# Reshaping a nanobody against NifB

Our target is the bacterial FeMo cofactor biosynthesis protein NifB, possibly a single domain of it.

Target sequence: MKVAFATQDLRRVDAHFGWAKNIAIYDVAPSGHVFLKAVEFEGDLKEDGDDDKLAPKIEAIKDCAILYVAAIGGAGAARVVANNIHPIKVNKPENILALLEKLERVLKGTPPPWLRKALAKDQRRTFEFDE

Starting nanobody, numbered sequentially like the target: EVQLVESGGGVVQPGGSLRLSCAASGSIPSRNTRAWYRQAPGKQRELVALIFRDGAILSADSVKGRFTISRVNAKDTVYLQMNSLRPEDTALYYCYMGFIRGGRPLSYWGQGTLVTVSS

This is the structural model for those sequences.
């Protein structure tokens, strides 16, 4: 499944969704993870409704099941949920690799209900077959 | 089945250069993601530079303009050219490979090569 991380430095989840410089995207399974891409964004989105400045971020994560953020506003959260993306707020800056390792462990076990819903979204996988 | 072995680490003065190498062996698909990560004492592991499966390159802001990732596909080898080294670049440097096999993402890590930048 694809997992997105709001990040300033590509190392930690340390960004408000509206102000993130980067969204890092990984593919995650019980067997491991693969870094897919990072998408850069240009500015702060401090003002709702002036421009639809969240739309590029929503489009970038549209095929993701999960979004990790340090913070997210009510409008942003509503739009993320409307796209069947599960937002997770971290309480402090967290290392992306540490979060990926935790998620791999959860996927090896019995996933909680919210994660089973997120996995169901991943029905259109775009994996390439490698030898 | 994939083994990654880093080399080229050592002790260097500030402003100096090093070139790290990562040799890969085993059953390696042609389409793979390669990266360098580093871990300083007491810190979490962080991305330094990455080559995506399509050849696009990404570098951490802290190393942009100083570090260059490259690869030679015929040798299954990636390099990290590190220029203008600073004491804060002191870390254990890890090679990473990721790819998809049988619809599953797989990731592999080397044991690391130590880089020390000190006067």
């Amino acid at each position: 499944m694809k997992v997105a991380f709001a990040t300033q430095d590509l190392r930690r989840v340390d960004a408000h969704f509206g102000w993130a410089k980067n969204i890092a995207i990984y593919d995650v399974a019980p067997s491991g993870h693969v870094f897919l891409k990072a998408v850069e964004f240009e500015g702060d989105l401090k003002e709702d409704g002036d421009d639809d400045k969240l739309a590029p971020k929503i489009e970038a994560i549209k095929d993701c099941a999960i979004l990790y953020v340090a913070a997210i506003g009510g409008a942003g959260a509503a739009r993320v949920v409307a796209n069947n993306i599960h937002p997770i707020k971290v309480n402090k800056p967290e290392n992306i690799l540490a979060l990926l390792e935790k998620l791999e462990r959860v996927l090896k076990g019995t996933p909680p209900p919210w994660l089973r819903k997120a996995l169901a979204k991943d029905q259109r996988r775009t994996f390439e077959f490698d030898e | 089945e994939v083994q990654l072995v880093e080399s080229g680490g050592g002790v260097v003065q500030p402003g100096g250069s090093l070139r790290l190498s990562c040799a890969a062996s085993g059953s390696i698909p042609s389409r793979n993601t390669r990266a360098w990560y580093r871990q300083a004492p007491g810190k979490q592991r962080e991305l330094v530079a990455l080559i995506f499966r399509d050849g696009a390159i990404l570098s951490a802001d802290s190393v942009k303009g100083r570090f260059t990732i490259s690869r030679v596909n015929a040798k299954d080898t990636v390099y990290l050219q590190m220029n203008s080294l600073r004491p804060e670049d002191t870390a254990l440097y890890y090679c990473y490979m990721g790819f998809i096999r049988g619809g599953r993402p797989l990731s592999y890590w080397g044991q690391g090569t130590l880089v020390t930048v000190s006067s």

Every structure and binding effect here is computed rather than measured.

## CDR3 and the target around Ser31 to Val34

We begin with the starting nanobody as our reference and change phenylalanine 99 to threonine. The aromatic ring, in CDR3, only grazes Val34 on a target strand. Under this replacement, the predicted affinity moves downward. The candidate yields no reliable model of the complex, and so faint an original contact does not explain the loss.

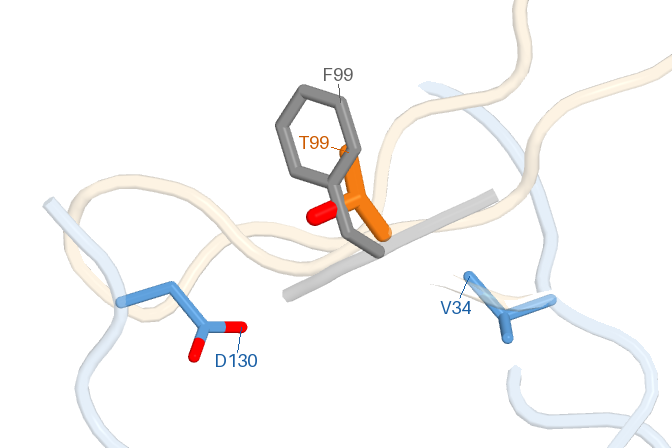
Phenylalanine 99 to threonine, laid onto the reference pose near target Val34 and Asp130, with the old side chain gray, the new one orange and target residues blue. Dashes in these pictures mark polar contacts in a single prediction; some don't hold up in repeat predictions, and the text doesn't count them.

Also in CDR3, we change serine 107 to threonine. The serine brushes the target's Gly32 and His33. Our computational screen predicts weaker binding, again without a trustworthy pose. Threonine keeps the hydroxyl but adds a methyl branch, which may be awkward so near the target strand.

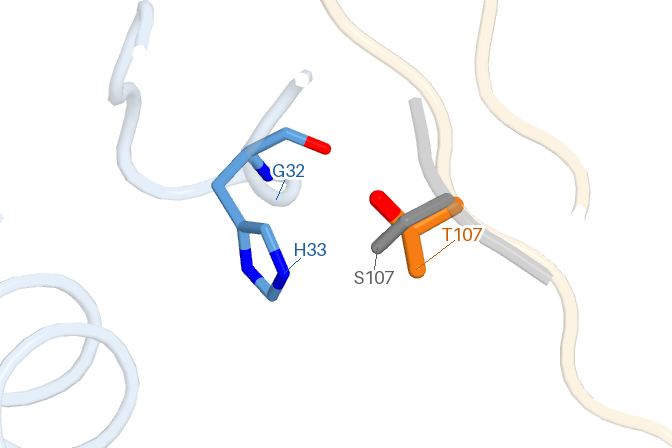
Serine 107 to threonine, overlaid on the reference pose beside target Gly32 and His33.

Now we pair serine 107 to threonine with arginine 104 to lysine. This CDR3 arginine lies lightly against Ser31 in a target loop. The double variant's predicted binding is weaker than that of the reference, and its placement is uncertain. Lysine preserves the positive charge, but since the threonine is unfavorable alone, we cannot say what the lysine contributes.

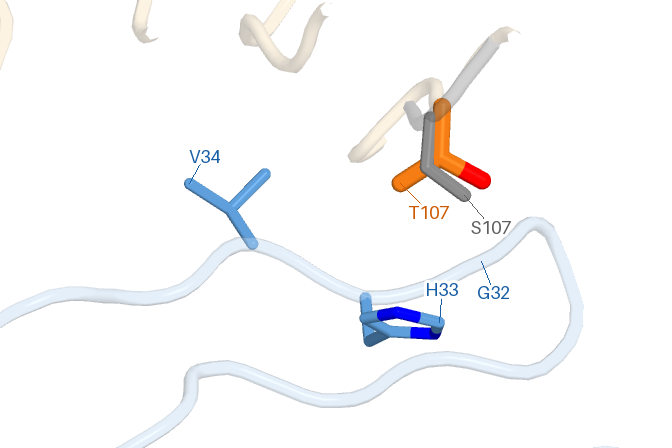
Serine 107 to threonine in the double variant, laid onto the reference pose by target Gly32, His33 and Val34.

Next comes arginine 104 to tyrosine, trading that glancing neighbor of the target's Ser31 for an aromatic ring. This replacement likely disfavors complex formation. No dependable pose emerges. The loop may prefer a flexible, charged side chain here, though the contacts offer little evidence.

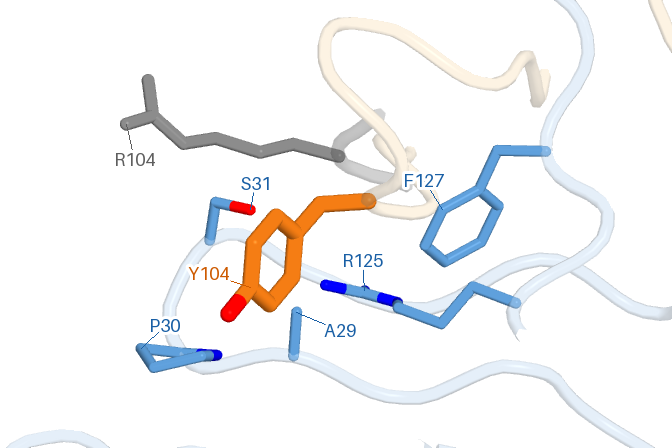
Arginine 104 to tyrosine, overlaid on the reference pose near target Ala29, Pro30, Ser31, Arg125 and Phe127.

Still in CDR3, we combine glycine 102 to tyrosine with serine 107 to asparagine. The glycine just reaches the target's Asp130, while the serine skims Gly32 and His33. If the binder undergoes both replacements, its complex is expected to form less readily. The model cannot place it confidently. Losing glycine could restrict the loop's backbone, or asparagine could fit poorly, and we cannot separate the two. The starting nanobody remains the reference.

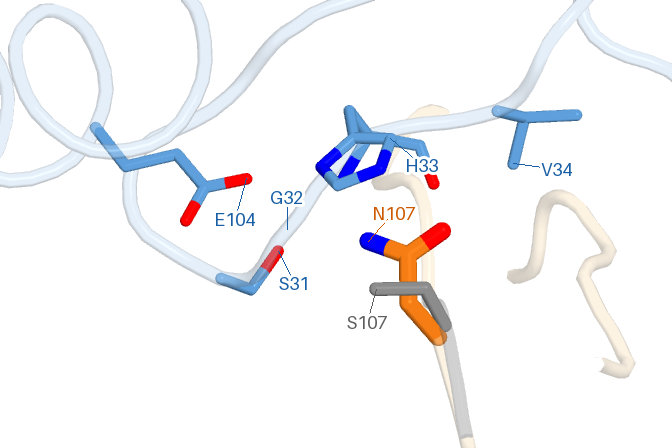
Serine 107 to asparagine, laid onto the reference pose with target Ser31 to Val34 and Glu104.

## CDR2 and the target around Phe35

In CDR2 we change arginine 53 to isoleucine and alanine 56 to threonine. Neither original residue keeps a steady contact with NifB. Under these replacements, the predicted affinity moves sharply upward, and we carry both into a new reference.

The new side chains make no lasting target contact either. Instead, the binder's Ile100, over in CDR3, now rests against the target's Asp27 and Val34. The effect therefore seems indirect, perhaps a change in how the loops settle, and neither replacement can take the credit alone.

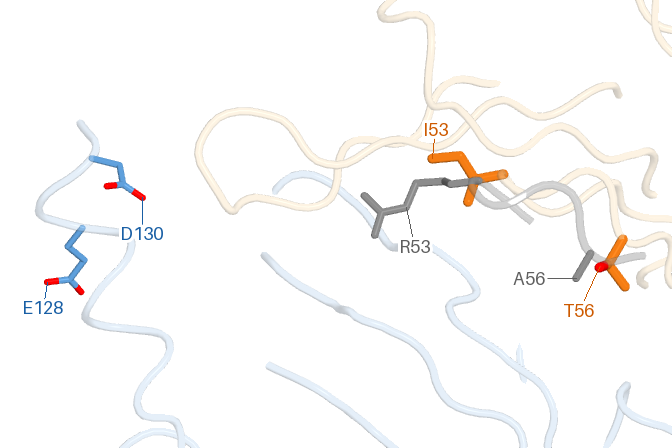
Arginine 53 to isoleucine and alanine 56 to threonine, shown with target Glu128 and Asp130.

From there we try leucine 50 to asparagine. This CDR2 leucine packs against Phe35 on a target strand. In our screen, the replacement is predicted to strengthen binding, so it joins the reference. Asparagine still lies against Phe35. Its amide is similar in size to leucine's branched end and may suit a partly exposed position better, but the unchanged contact does not account for the gain.

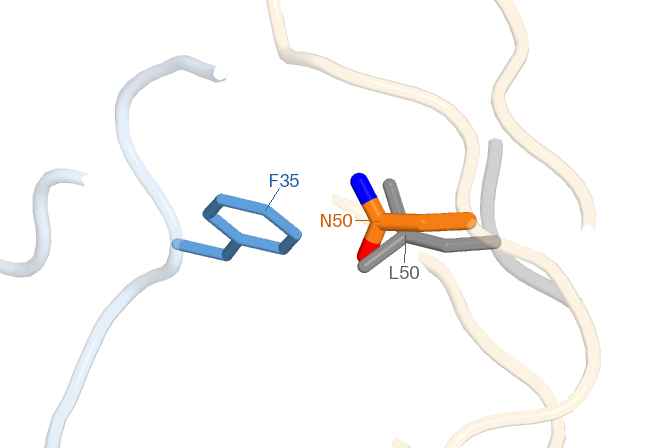
Leucine 50 to asparagine beside target Phe35.

Nearby, we change phenylalanine 52 to serine. The ring lies across the target's Phe35, Leu36 and Lys37. This variant's computed binding is much weaker than that of the reference. Serine holds no steady contact, and the binder's framework loses the packing of Gln44 on target Asn95 and of Glu46 on target Arg11. A small hydroxyl side chain cannot cover the same surface, which suggests that the ring helps seat the whole nanobody.

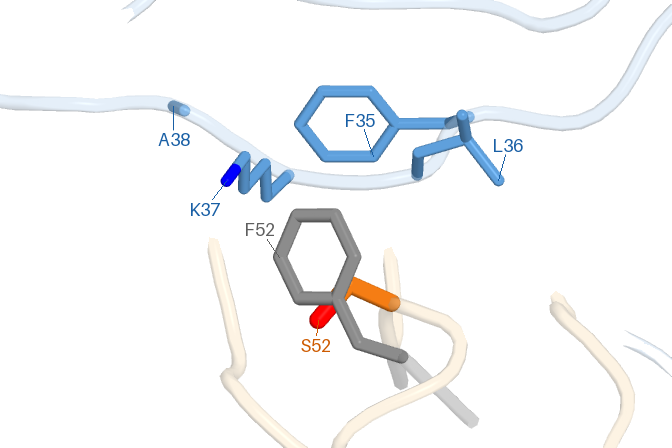
Phenylalanine 52 to serine, with target Phe35, Leu36, Lys37 and Ala38.

We then combine phenylalanine 52 to serine with phenylalanine 99 to threonine, removing both the ring on the target's Phe35 to Lys37 and the one skimming Val34. The pair likely disfavors complex formation, and by a wide margin. Ser52 only grazes target Leu36, Thr99 brushes target Val34 and Phe129, and the binder's Leu106 leaves target Ser31. The serine alone produces a large predicted loss, so it is probably sufficient to explain this one.

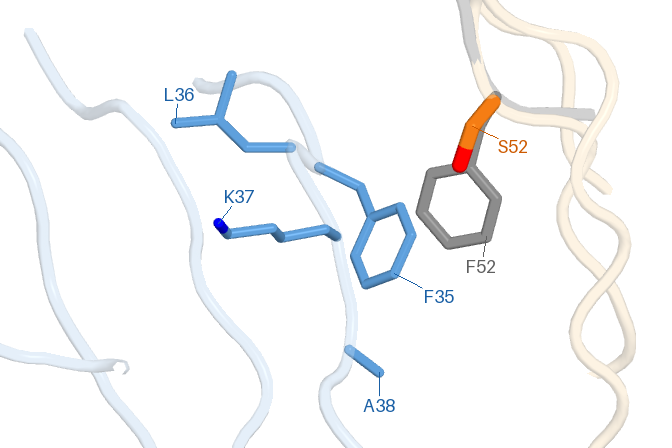
Phenylalanine 52 to serine in the double variant, facing target Phe35 to Ala38.

Further along CDR2, we change leucine 58 to aspartate. In the reference, this leucine nestles against Leu10 in a target loop. If the binder takes this replacement, its complex is predicted to form far less readily. No credible pose remains. Aspartate would put a charge, costly to strip of water, against a nonpolar partner, and that is a plausible cause.

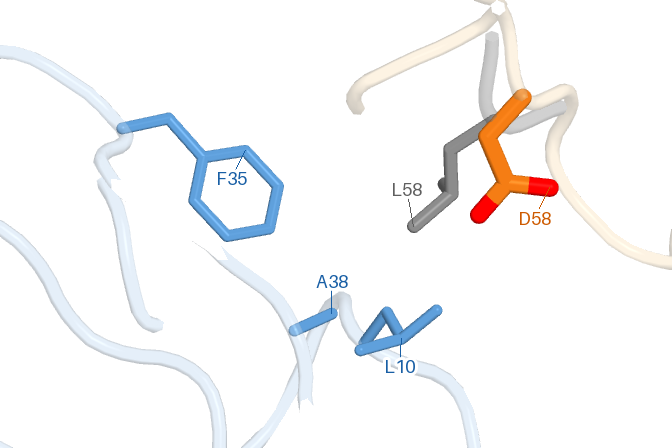
Leucine 58 to aspartate, laid onto the reference pose near target Leu10, Phe35 and Ala38.

## The CDR loops and the target's Asp27 to Ala38 stretch

We return to phenylalanine 99 to threonine, now alone on the reference with its altered CDR2. The ring still only skims the target's Val34. Under this replacement, the predicted affinity hardly moves, and we keep the phenylalanine.

Threonine lightly touches target Val34 and Phe129. The binder's Ser30 gains packing on target Glu131, and its Arg31 and Thr33 on Phe129, while its Ile100 and Leu106 lose their contacts. These shifts may cancel out. The same replacement is predicted to weaken the starting design, so its effect appears to depend on the surrounding sequence.

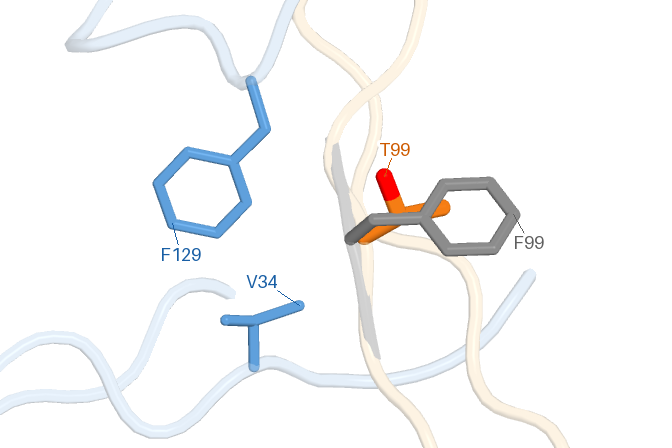
Phenylalanine 99 to threonine, with target Val34 and Phe129.

Our next candidate has glycine 98 to serine and serine 107 to lysine, both in CDR3. The glycine just meets the target's Val34, and in this reference Ser107 hydrogen bonds to the backbone of target His33. The screen predicts that the pair weakens binding.

Ser98 now packs on Val34. Lys107 lies along target Gly32 and His33 and forms salt bridges with target Glu101 and Glu104, and the binder's Tyr96 and Pro105 gain hydrogen bonds. Yet the serine's bond to His33 is gone, and the binder's Ile100 and Leu106 lose their packing. Exposed salt bridges often add little and may not repay those losses, though either replacement could be responsible.

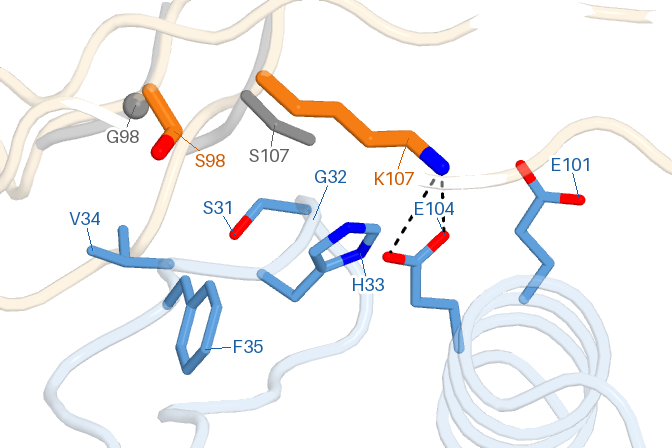
Glycine 98 to serine and serine 107 to lysine, with target Ser31 to Phe35, Glu101 and Glu104.

Now we take arginine 31 to threonine in CDR1, together with phenylalanine 99 to leucine. The arginine has no persistent target contact, and the phenylalanine sits at the fringe of target Val34. This variant's predicted binding falls far below that of the reference, with no reliable pose. The sparse original contacts do not explain it. Either replacement might disturb the shape of a loop.

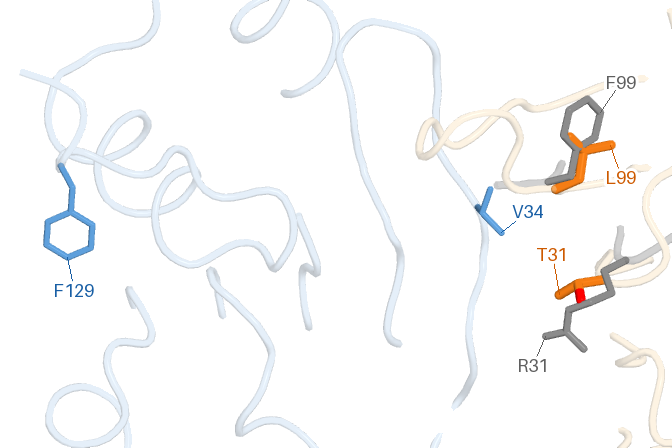
Arginine 31 to threonine and phenylalanine 99 to leucine, shown with target Val34 and Phe129.

Another candidate joins phenylalanine 52 to tyrosine with tyrosine 96 to histidine. Phe52 covers the target's Phe35 to Lys37, and Tyr96, in CDR3, hydrogen bonds to the backbone of target His33. Together these replacements likely disfavor complex formation strongly.

Tyr52 keeps Phe35 and Lys37, gives up Leu36, and reaches target Ala38, bonding to its backbone. His96 only brushes His33. The binder's Leu47 also loses its hold on target Arg11 and Phe35, and its Leu106 leaves Ser31. Histidine may be too short for the original hydrogen bond, or the added hydroxyl at 52 may shift the binder. This pair cannot tell us which.

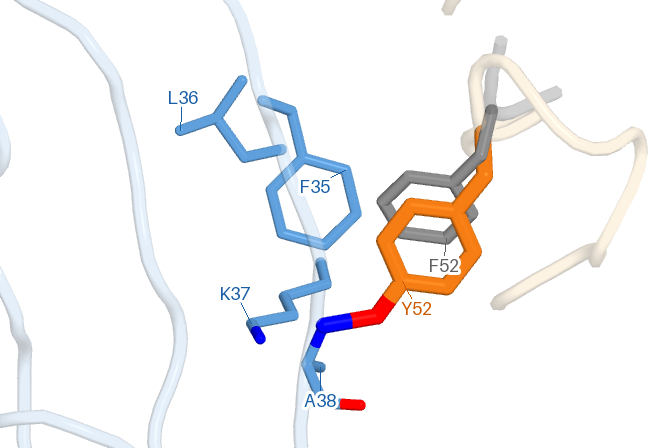
Phenylalanine 52 to tyrosine, with target Phe35, Leu36, Lys37 and Ala38.

Within CDR3, we change phenylalanine 99 to glutamine and proline 105 to aspartate. Phe99 grazes target Val34, whereas Pro105 packs against the target's Asp27 to Ala29 and Gly32 to Val34, with its backbone hydrogen bonded to Ser31. If the binder undergoes both replacements, its complex is expected to form much less readily. The model finds no convincing pose. Aspartate would loosen the loop and bring a negative charge near target Asp27, which makes it a reasonable suspect, although the glutamine may also contribute.

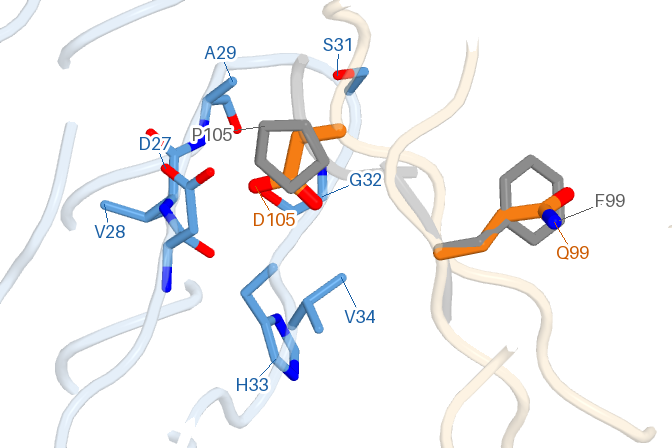
Proline 105 to aspartate and phenylalanine 99 to glutamine, laid onto the reference pose by target Asp27 to Ala29 and Ser31 to Val34.

## The whole interface

Our best design carries leucine 50 to asparagine, arginine 53 to isoleucine and alanine 56 to threonine. It is predicted to bind far better than the starting nanobody, with a confidently modelled interface.

Final sequence: EVQLVESGGGVVQPGGSLRLSCAASGSIPSRNTRAWYRQAPGKQRELVANIFIDGTILSADSVKGRFTISRVNAKDTVYLQMNSLRPEDTALYYCYMGFIRGGRPLSYWGQGTLVTVSS

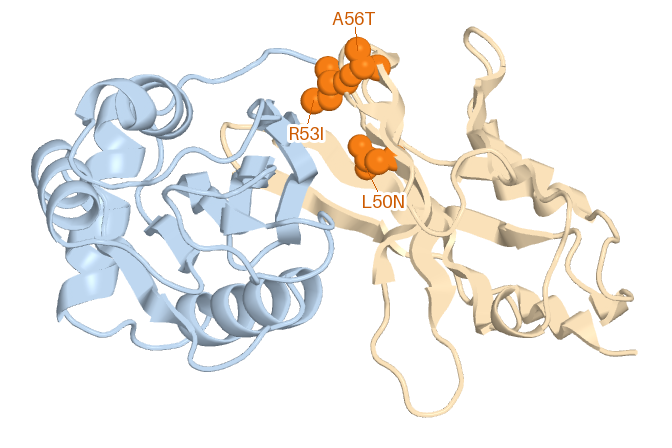
The final complex, with the target pale blue, the binder pale orange and the side chains that differ from the start as orange spheres.

So what does NifB want from a binder? In CDR2, the predictions favor a broad aromatic ring at 52 against the target's Phe35 to Lys37, and a nonpolar side chain at 58 against Leu10. They prefer asparagine to leucine at 50, and favor Ile53 with Thr56 as a pair, although neither steadily touches the target.

In CDR3, they favor keeping the compact Pro105 against the target's Asp27 to Val34 stretch, with Ile100 and Leu106 packing nearby, and the hydroxyl-bearing Tyr96 and Ser107 bonding to the backbone of His33. The evidence for Pro105 and Tyr96 comes from paired replacements. The framework, never varied here, completes the modelled interface: Tyr37, Arg45 and Trp109 meet the target's helical Leu97, Gln44 and Arg45 meet Asn95, and Glu46 and Leu47 hold Arg11.

The predictions argue against shrinking position 52, putting a negative charge at 58, enlarging Ser107, or placing tyrosine at 104. They also favor caution with lightly touching CDR3 residues such as Phe99, and preserving the loop's existing packing over trading it for new salt bridges.